Q: The target is an alpha/beta fold hydrolase from an unclassified Mesorhizobium, possibly a single domain of it: MQSFTHDGFELTFLDRQPASGEGDPVLMIHGFASSHYVNWVSPGWFKTLNDAGYRAIAFDNRGHGSSSKSYEEADYTPVKMASDAAALLGHLGIGRAHVMGYSMGARIAAFMALSDPDKVATLVFGGLGIGMVDGVGDWDPIAAALLADDPAATSPV

The starting minibinder is: SSIPPPTPRFKRSPGGDPIFVAISDNGDLFVAFNADALPEALELVKEIAERIKNGDPELAEEYPNFTPDDDDGDDFSFYLKDFFLAFLEDLLS

A model of the two together, with the target as the first chain:
């Protein structure tokens, strides 16, 4: 396990290349009360992605797993947590990646794509359950910002 | 009317970019797309979320449910792997 410092947090991550060489990067963002290990390592995501030729990357979000914690609620906004993900790509010298988020991690991935559009090639959202349906309205600032572009076309954001 | 036609597994944005959608037996939503389709994908997520909340009976015909394979003992994660890899393969073709 490796770590880097961002916004005063020490963030722990795993970065694994496929056996075939240097693969296209896939960044995986875990859900609430989880960790990179529980969400992505234990179910075999690193093996699956590496066997398919992708570089697999996951980290423990601030306040989770082996990463630094804060007791200030203001430290846990989706914008700040998304900035951690973007900073990890910068730390690794990755200009653009596929980004996957599970539950809370999906919301973080969406904010990452809004805040750092040049760093996100594709998005995969998983685990948006019934409870998250009521929380989808909290994505309205993202939708409003993106609707400032021409929504009738496949426009770059 | 006899057997209805299969419901597509994904929906395309107005610009033609695919937005892959799957809904599990428990109502969990999975979506995959090129990042430039984020506005369309968010609107689609909001639309599907409202339909789930309202118990829309046509939703299951439009987005067929999947039955998880318990090969790894984590049906949810296994389905998500297949969904993600299928999306990436389509993106590269």
């Amino acid at each position: 396990m490796q770590s880097f410092t961002h916004d005063g947090f020490e963030l722990t991550f795993l970065d694994r290349q496929p056996a075939s060489g240097e693969g296209d990067p896939v960044l995986m963002i875990h859900g609430f009360a989880s960790s990179h290990y529980v969400n992505w390592v234990s179910p075999g995501w690193f093996k699956t992605l590496n066997d398919a030729g992708y570089r697999a990357i996951a980290f423990d979000n601030r306040g989770h797993g082996s990463s630094s914690k804060s007791y200030e609620e203001a430290d846990y906004t989706p914008v700040k947590m998304a900035s951690d993900a973007a900073a990890l790509l910068g730390h690794l010298g990755i200009g653009r990646a596929h980004v996957m988020g599970y539950s809370m991690g999906a919301r973080i991935a969406a904010f990452m794509a809004l805040s750092d559009p040049d760093k996100v090639a594709t998005l995969v959202f998983g685990g948006l359950g019934i409870g998250m349906v009521d929380g989808v309205g909290d994505w309205d600032p993202i939708a409003a910002a993106l609707l400032a572009d021409d929504p009738a076309a496949t426009s770059p954001v | 009317s006899s057997i209805p036609p299969p419901t597509p597994r994904f929906k395309r944005s107005p610009g033609g970019d695919p937005i892959f959608v799957a809904i599990s037996d428990n109502g969990d939503l999975f979506v995959a797309f090129n990042a430039d389709a984020l506005p369309e994908a968010l609107e689609l997520v909001k639309e599907i979320a409202e339909r789930i909340k309202n118990g829309d009976p046509e939703l299951a015909e439009e987005y067929p449910n999947f039955t998880p394979d318990d090969d790894d003992g984590d049906d949810f994660s296994f389905y998500l792997k297949d969904f993600f890899l299928a999306f990436l393969e389509d993106l590269l073709s």

A: All structures here are models, and the effects on binding are estimates that no experiment has tested.

Q: What does F33S do, in the binder's second strand?

A: It is predicted to weaken binding greatly. Phe33 makes a backbone hydrogen bond with the target's Leu123 and rests against Leu123 and Phe125. The serine mutant cannot be placed reliably, suggesting that a small polar group cannot anchor this hydrophobic patch.

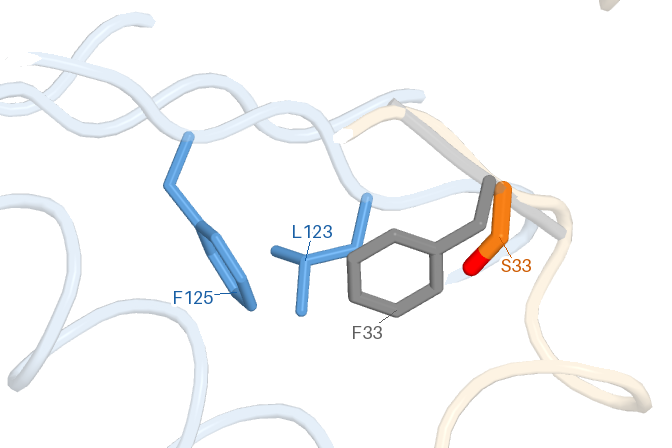
F33S beside the target's Leu123 and Phe125, with the old side chain gray, the new one orange and target residues blue. These views use one predicted model apiece and draw its polar contacts as dashes; a bond that most other predictions lack is treated as absent in the text.

Q: And F33V?

A: Predicted binding is reduced. Valine keeps the backbone bond but loses both side-chain contacts, probably because it is too short. The binder's Val31 now touches the target's Phe125, yet the starting design remains the baseline.

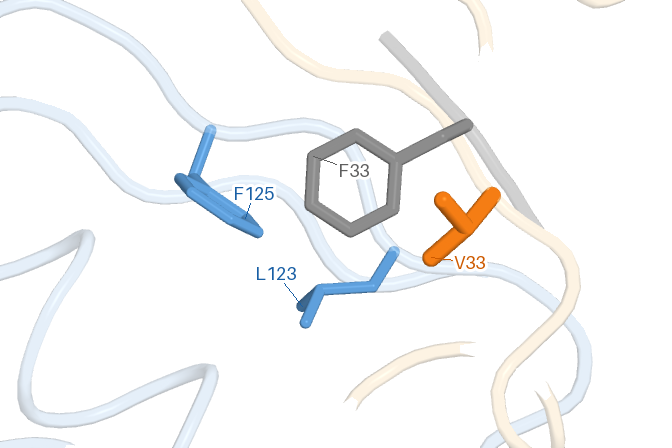
F33V with the target's Leu123 and Phe125.

Q: How about G16A, in a loop, with F87I in the second helix?

A: The score is about level, so the baseline stays. Position 16 has no lasting contact either way. Ile87 gives up phenylalanine's contacts with the target's Thr122 and Val124, while the binder's Leu85 and Leu92 reach the target's Tyr54, perhaps compensating.

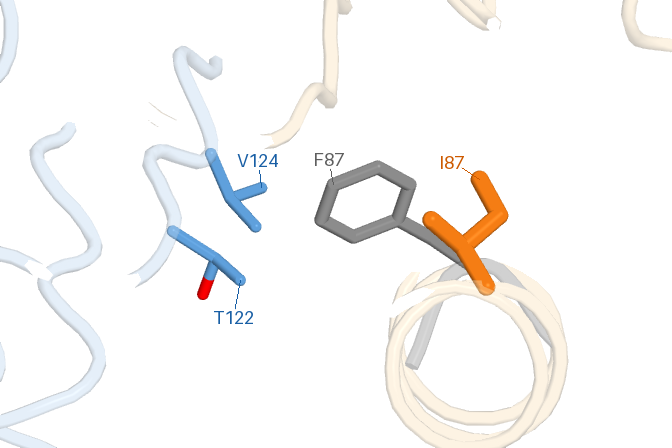
F87I with the target's Thr122 and Val124.

Q: What happens with F84A, in the same helix?

A: This substitution is predicted to strengthen binding and enters the baseline. Phe84 lies against the target's Val26, Trp45, Leu49, Met100 and Val124; alanine touches only Trp45. Elsewhere, the binder's Val31 meets Phe125 and its Leu88 gains a backbone hydrogen bond to Tyr54. The ring may be too bulky for the helix to settle, though the contacts alone do not establish that.

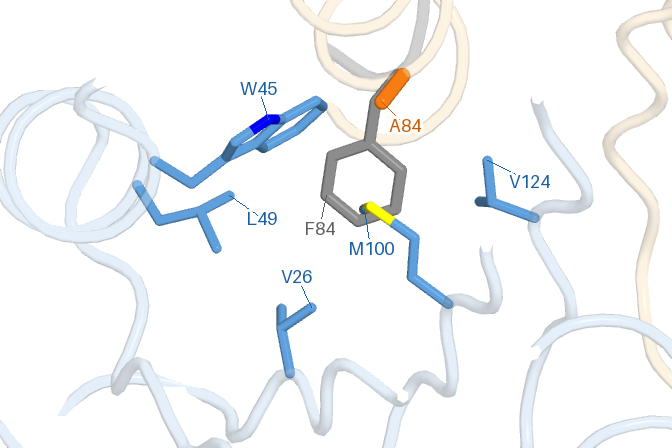
F84A with the target's Val26, Trp45, Leu49, Met100 and Val124.

Q: And L91F with L92I, at that helix's end?

A: Predicted binding is essentially unchanged, and neither is kept. Position 91 touches the target's Thr122 either way. Ile92 trades a glancing contact with Tyr54 for His98 and Thr122, while the binder's Val31 leaves Phe125.

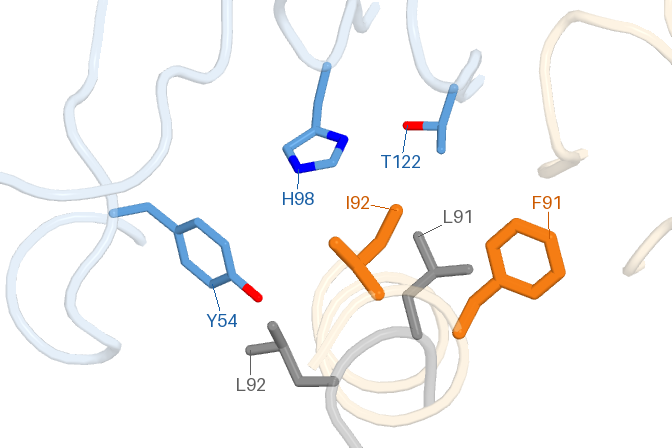
L91F and L92I with the target's Tyr54, His98 and Thr122.

Q: What about F33L with A49T, in the first helix?

A: The mutant is inferior by the score and is dropped. Leu33 retains phenylalanine's contacts, Thr49 touches the target's Val133 as alanine does, and the binder's Leu38 gains Leu123 and Phe125. These contacts do not explain the decline, and either substitution could be responsible.

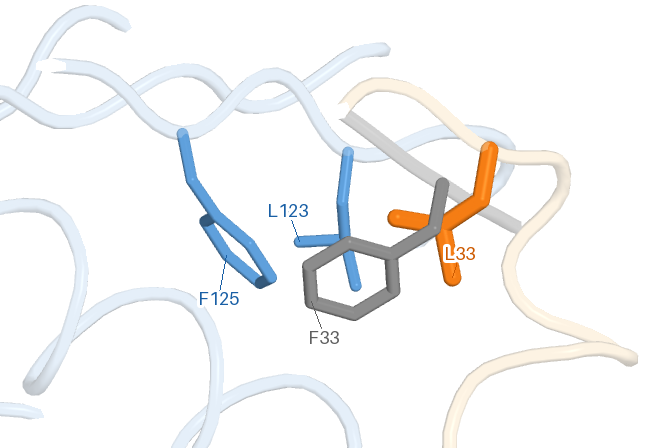
F33L with the target's Leu123 and Phe125.

Q: What does A84P do?

A: It is predicted to weaken binding, so alanine stays. Position 84 loses the target's Trp45, and the binder shifts. Despite new contacts elsewhere, its Lys81 loses Trp45 and a hydrogen bond to the backbone of Pro43, and its Phe87 leaves Thr122. Proline lacks a backbone hydrogen-bond donor and probably distorts the helix.

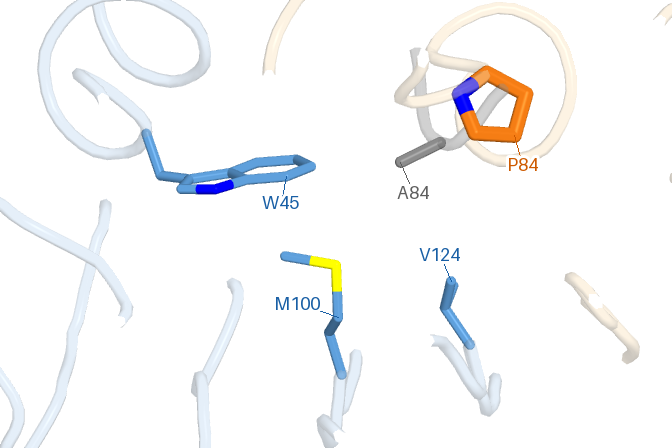
A84P with the target's Trp45, Met100 and Val124.

Q: And A84L?

A: The score hardly moves, and the baseline stands. Leucine adds the target's Met100 and Val124 to Trp45, but the binder's Leu88 loses its bond to Tyr54. The site seems to tolerate a medium-sized side chain without rewarding it.

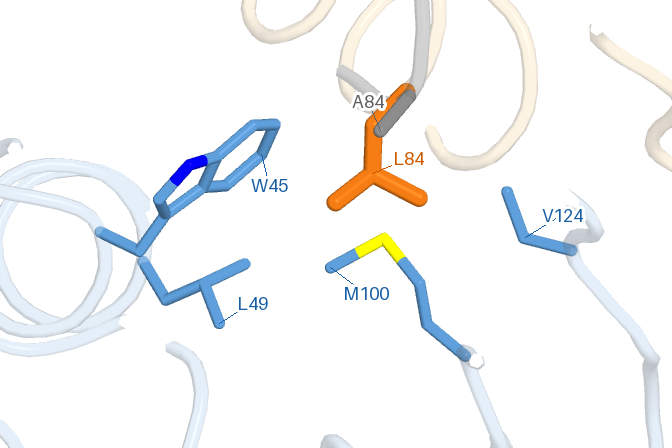
A84L with the target's Trp45, Leu49, Met100 and Val124.

Q: What about L42S in the first helix and L88Q in the second?

A: Predicted binding is sharply reduced, and both are discarded. Position 42 moves from the target's Trp139 to Leu146. Gln88 loses leucine's backbone bond to Tyr54 and its packing against Tyr54 and His98. The binder shifts, pulling its Lys81 from Pro43 and Trp45. Polar groups likely suit these hydrophobic contacts poorly, but their separate effects are unknown.

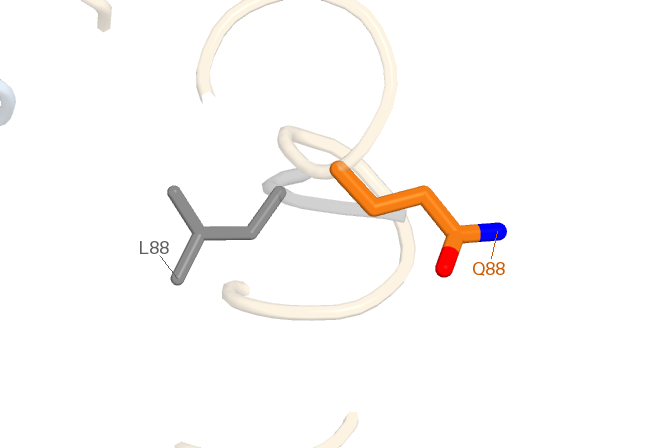
L88Q, with the old binder overlaid on the new pose and no target residue near enough to draw.

Q: How do D28E, in the second strand, and P39E, in the first helix, fare?

A: They leave predicted binding about the same and are not adopted. Asp28 grazes the target's Leu128 and Gly129, whereas the longer glutamate lies against Gly127. Position 39 has no consistent contact before or after, so the added charge has no evident partner.

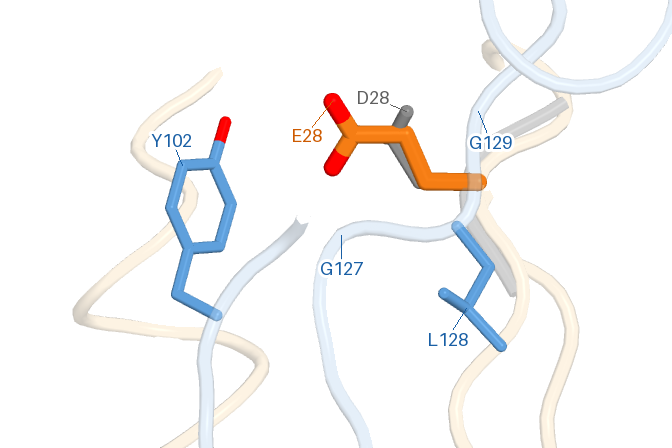
D28E with the target's Tyr102, Gly127, Leu128 and Gly129.

Q: And V31K in that strand, with L38F in the first helix?

A: This mutant is far inferior by the score, so the baseline holds. Val31 bonds to the backbone of the target's Phe125 and packs against it, while Leu38 brushes Ala110, Ala113, Leu114, Leu123 and Phe125. The mutant has no dependable placement. A buried charge, a crowded ring or both could be responsible.

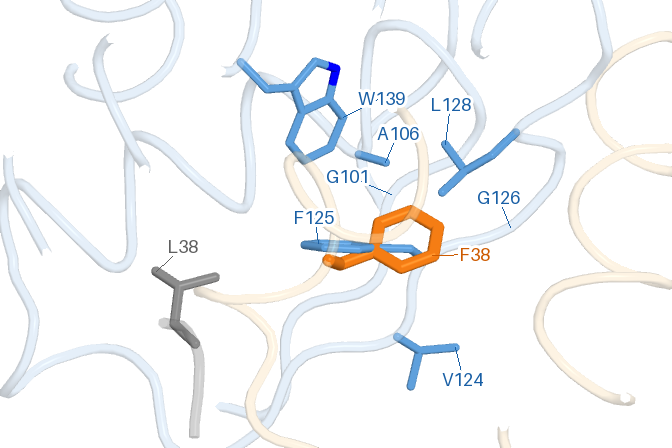
L38F overlaid on the earlier design's pose, near the target's Val124, Phe125, Leu128 and Trp139.

Q: What does L80V do, in the second helix?

A: Predicted binding is reduced, and leucine stays. Leu80 touches the target's Trp45 and Gly126, but valine reaches only Trp45. Its shorter side chain probably leaves a gap, and valine also suits helices less well.

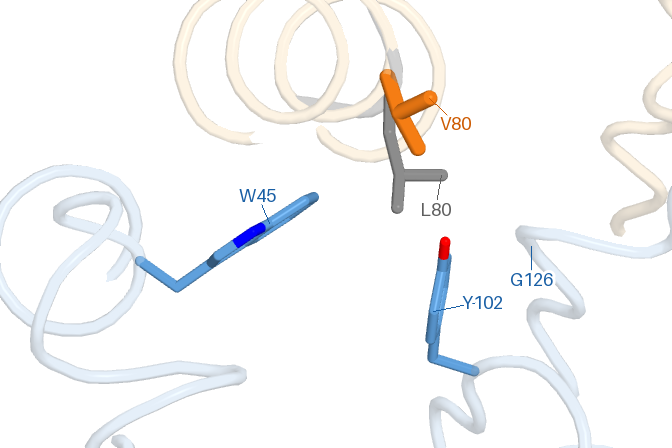
L80V with the target's Trp45, Tyr102 and Gly126.

Q: And L80F with L88F?

A: The pair is predicted to strengthen binding and joins the baseline. Phe80 keeps the target's Trp45 and Gly126 and adds Trp40, Met100, Val124 and Phe125. Phe88 loses the backbone bond but keeps its packing on Tyr54 and His98, adding Val26, Met100 and Val124. The rings flank the binder's small Ala84 and plausibly fill the hydrophobic surface better, though neither can be credited alone.

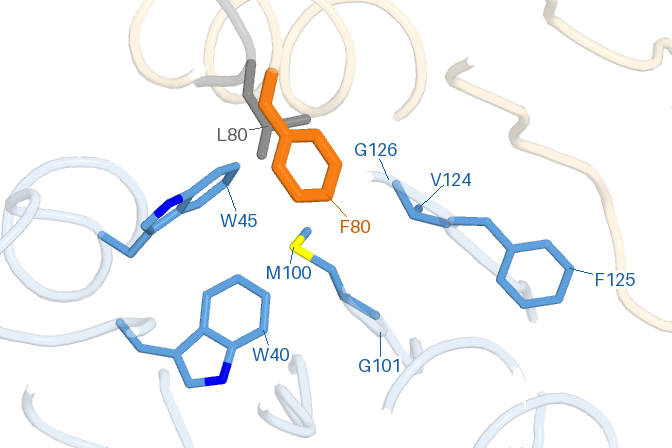
L80F with the target's Trp40, Trp45, Met100, Val124, Phe125 and Gly126.

Q: What about V31A with L92R?

A: The mutant is superior by the score and becomes the baseline. Ala31 keeps the backbone bond with the target's Phe125 and also packs against it, which valine does not in the preceding design. Where Leu92 only skims Tyr54, Arg92 rests against it and hydrogen-bonds to both Tyr54 and the backbone of Ala52. A snugger strand, new polar bonds or both may account for the gain.

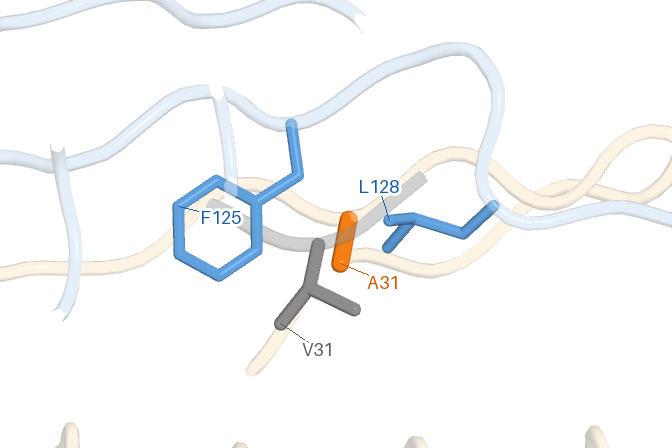
V31A with the target's Phe125 and Leu128.

Q: And L29I, in the second strand?

A: Predicted binding is effectively unchanged, so leucine remains. Both similarly sized residues pack against the target's Leu128 and share a backbone hydrogen bond with it. The binder's Leu38 gains Phe125 without evident benefit.

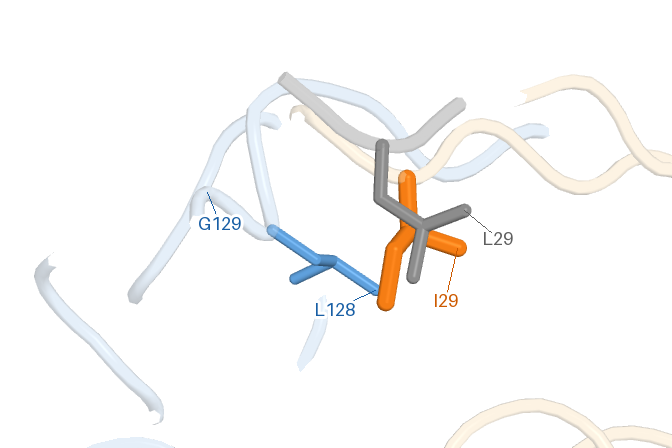
L29I with the target's Leu128 and Gly129.

Q: Which design is best overall?

A: The one carrying V31A, L80F, F84A, L88F and L92R, which is far superior to the start by the score and has a confidently predicted interface: SSIPPPTPRFKRSPGGDPIFVAISDNGDLFAAFNADALPEALELVKEIAERIKNGDPELAEEYPNFTPDDDDGDDFSFYFKDFALAFFEDLRS

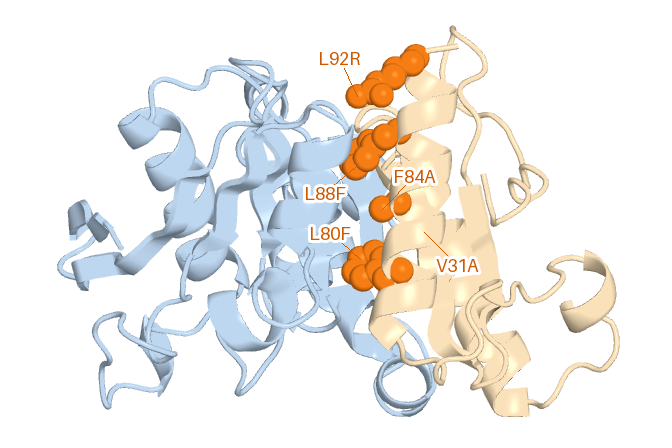
The final complex, with the target pale blue, the binder pale orange and side chains that differ from the start as orange spheres.

Q: What does this target want from a binder?

A: The predictions favor a strand paired to the target's backbone, with binder residues 29, 31, 33 and 35 bonding to Leu128, Phe125, Leu123 and Ala121. Phenylalanine is preferred at 33, alanine fits at 31, and leucine or isoleucine serves at 29.

On the binder's second helix, they favor aromatic rings at 80 and 88 around alanine or leucine at 84, covering the target's Trp45, Met100 and Val124. Lys81 and Arg92 supply hydrogen bonds to the target's Pro43, Ala52 and Tyr54.

They disfavor serine or valine at 33, valine at 80, and proline at 84, where phenylalanine also trails alanine. The pairs F33L with A49T, L42S with L88Q, and V31K with L38F are also best avoided, although the predictions do not separate their members' effects.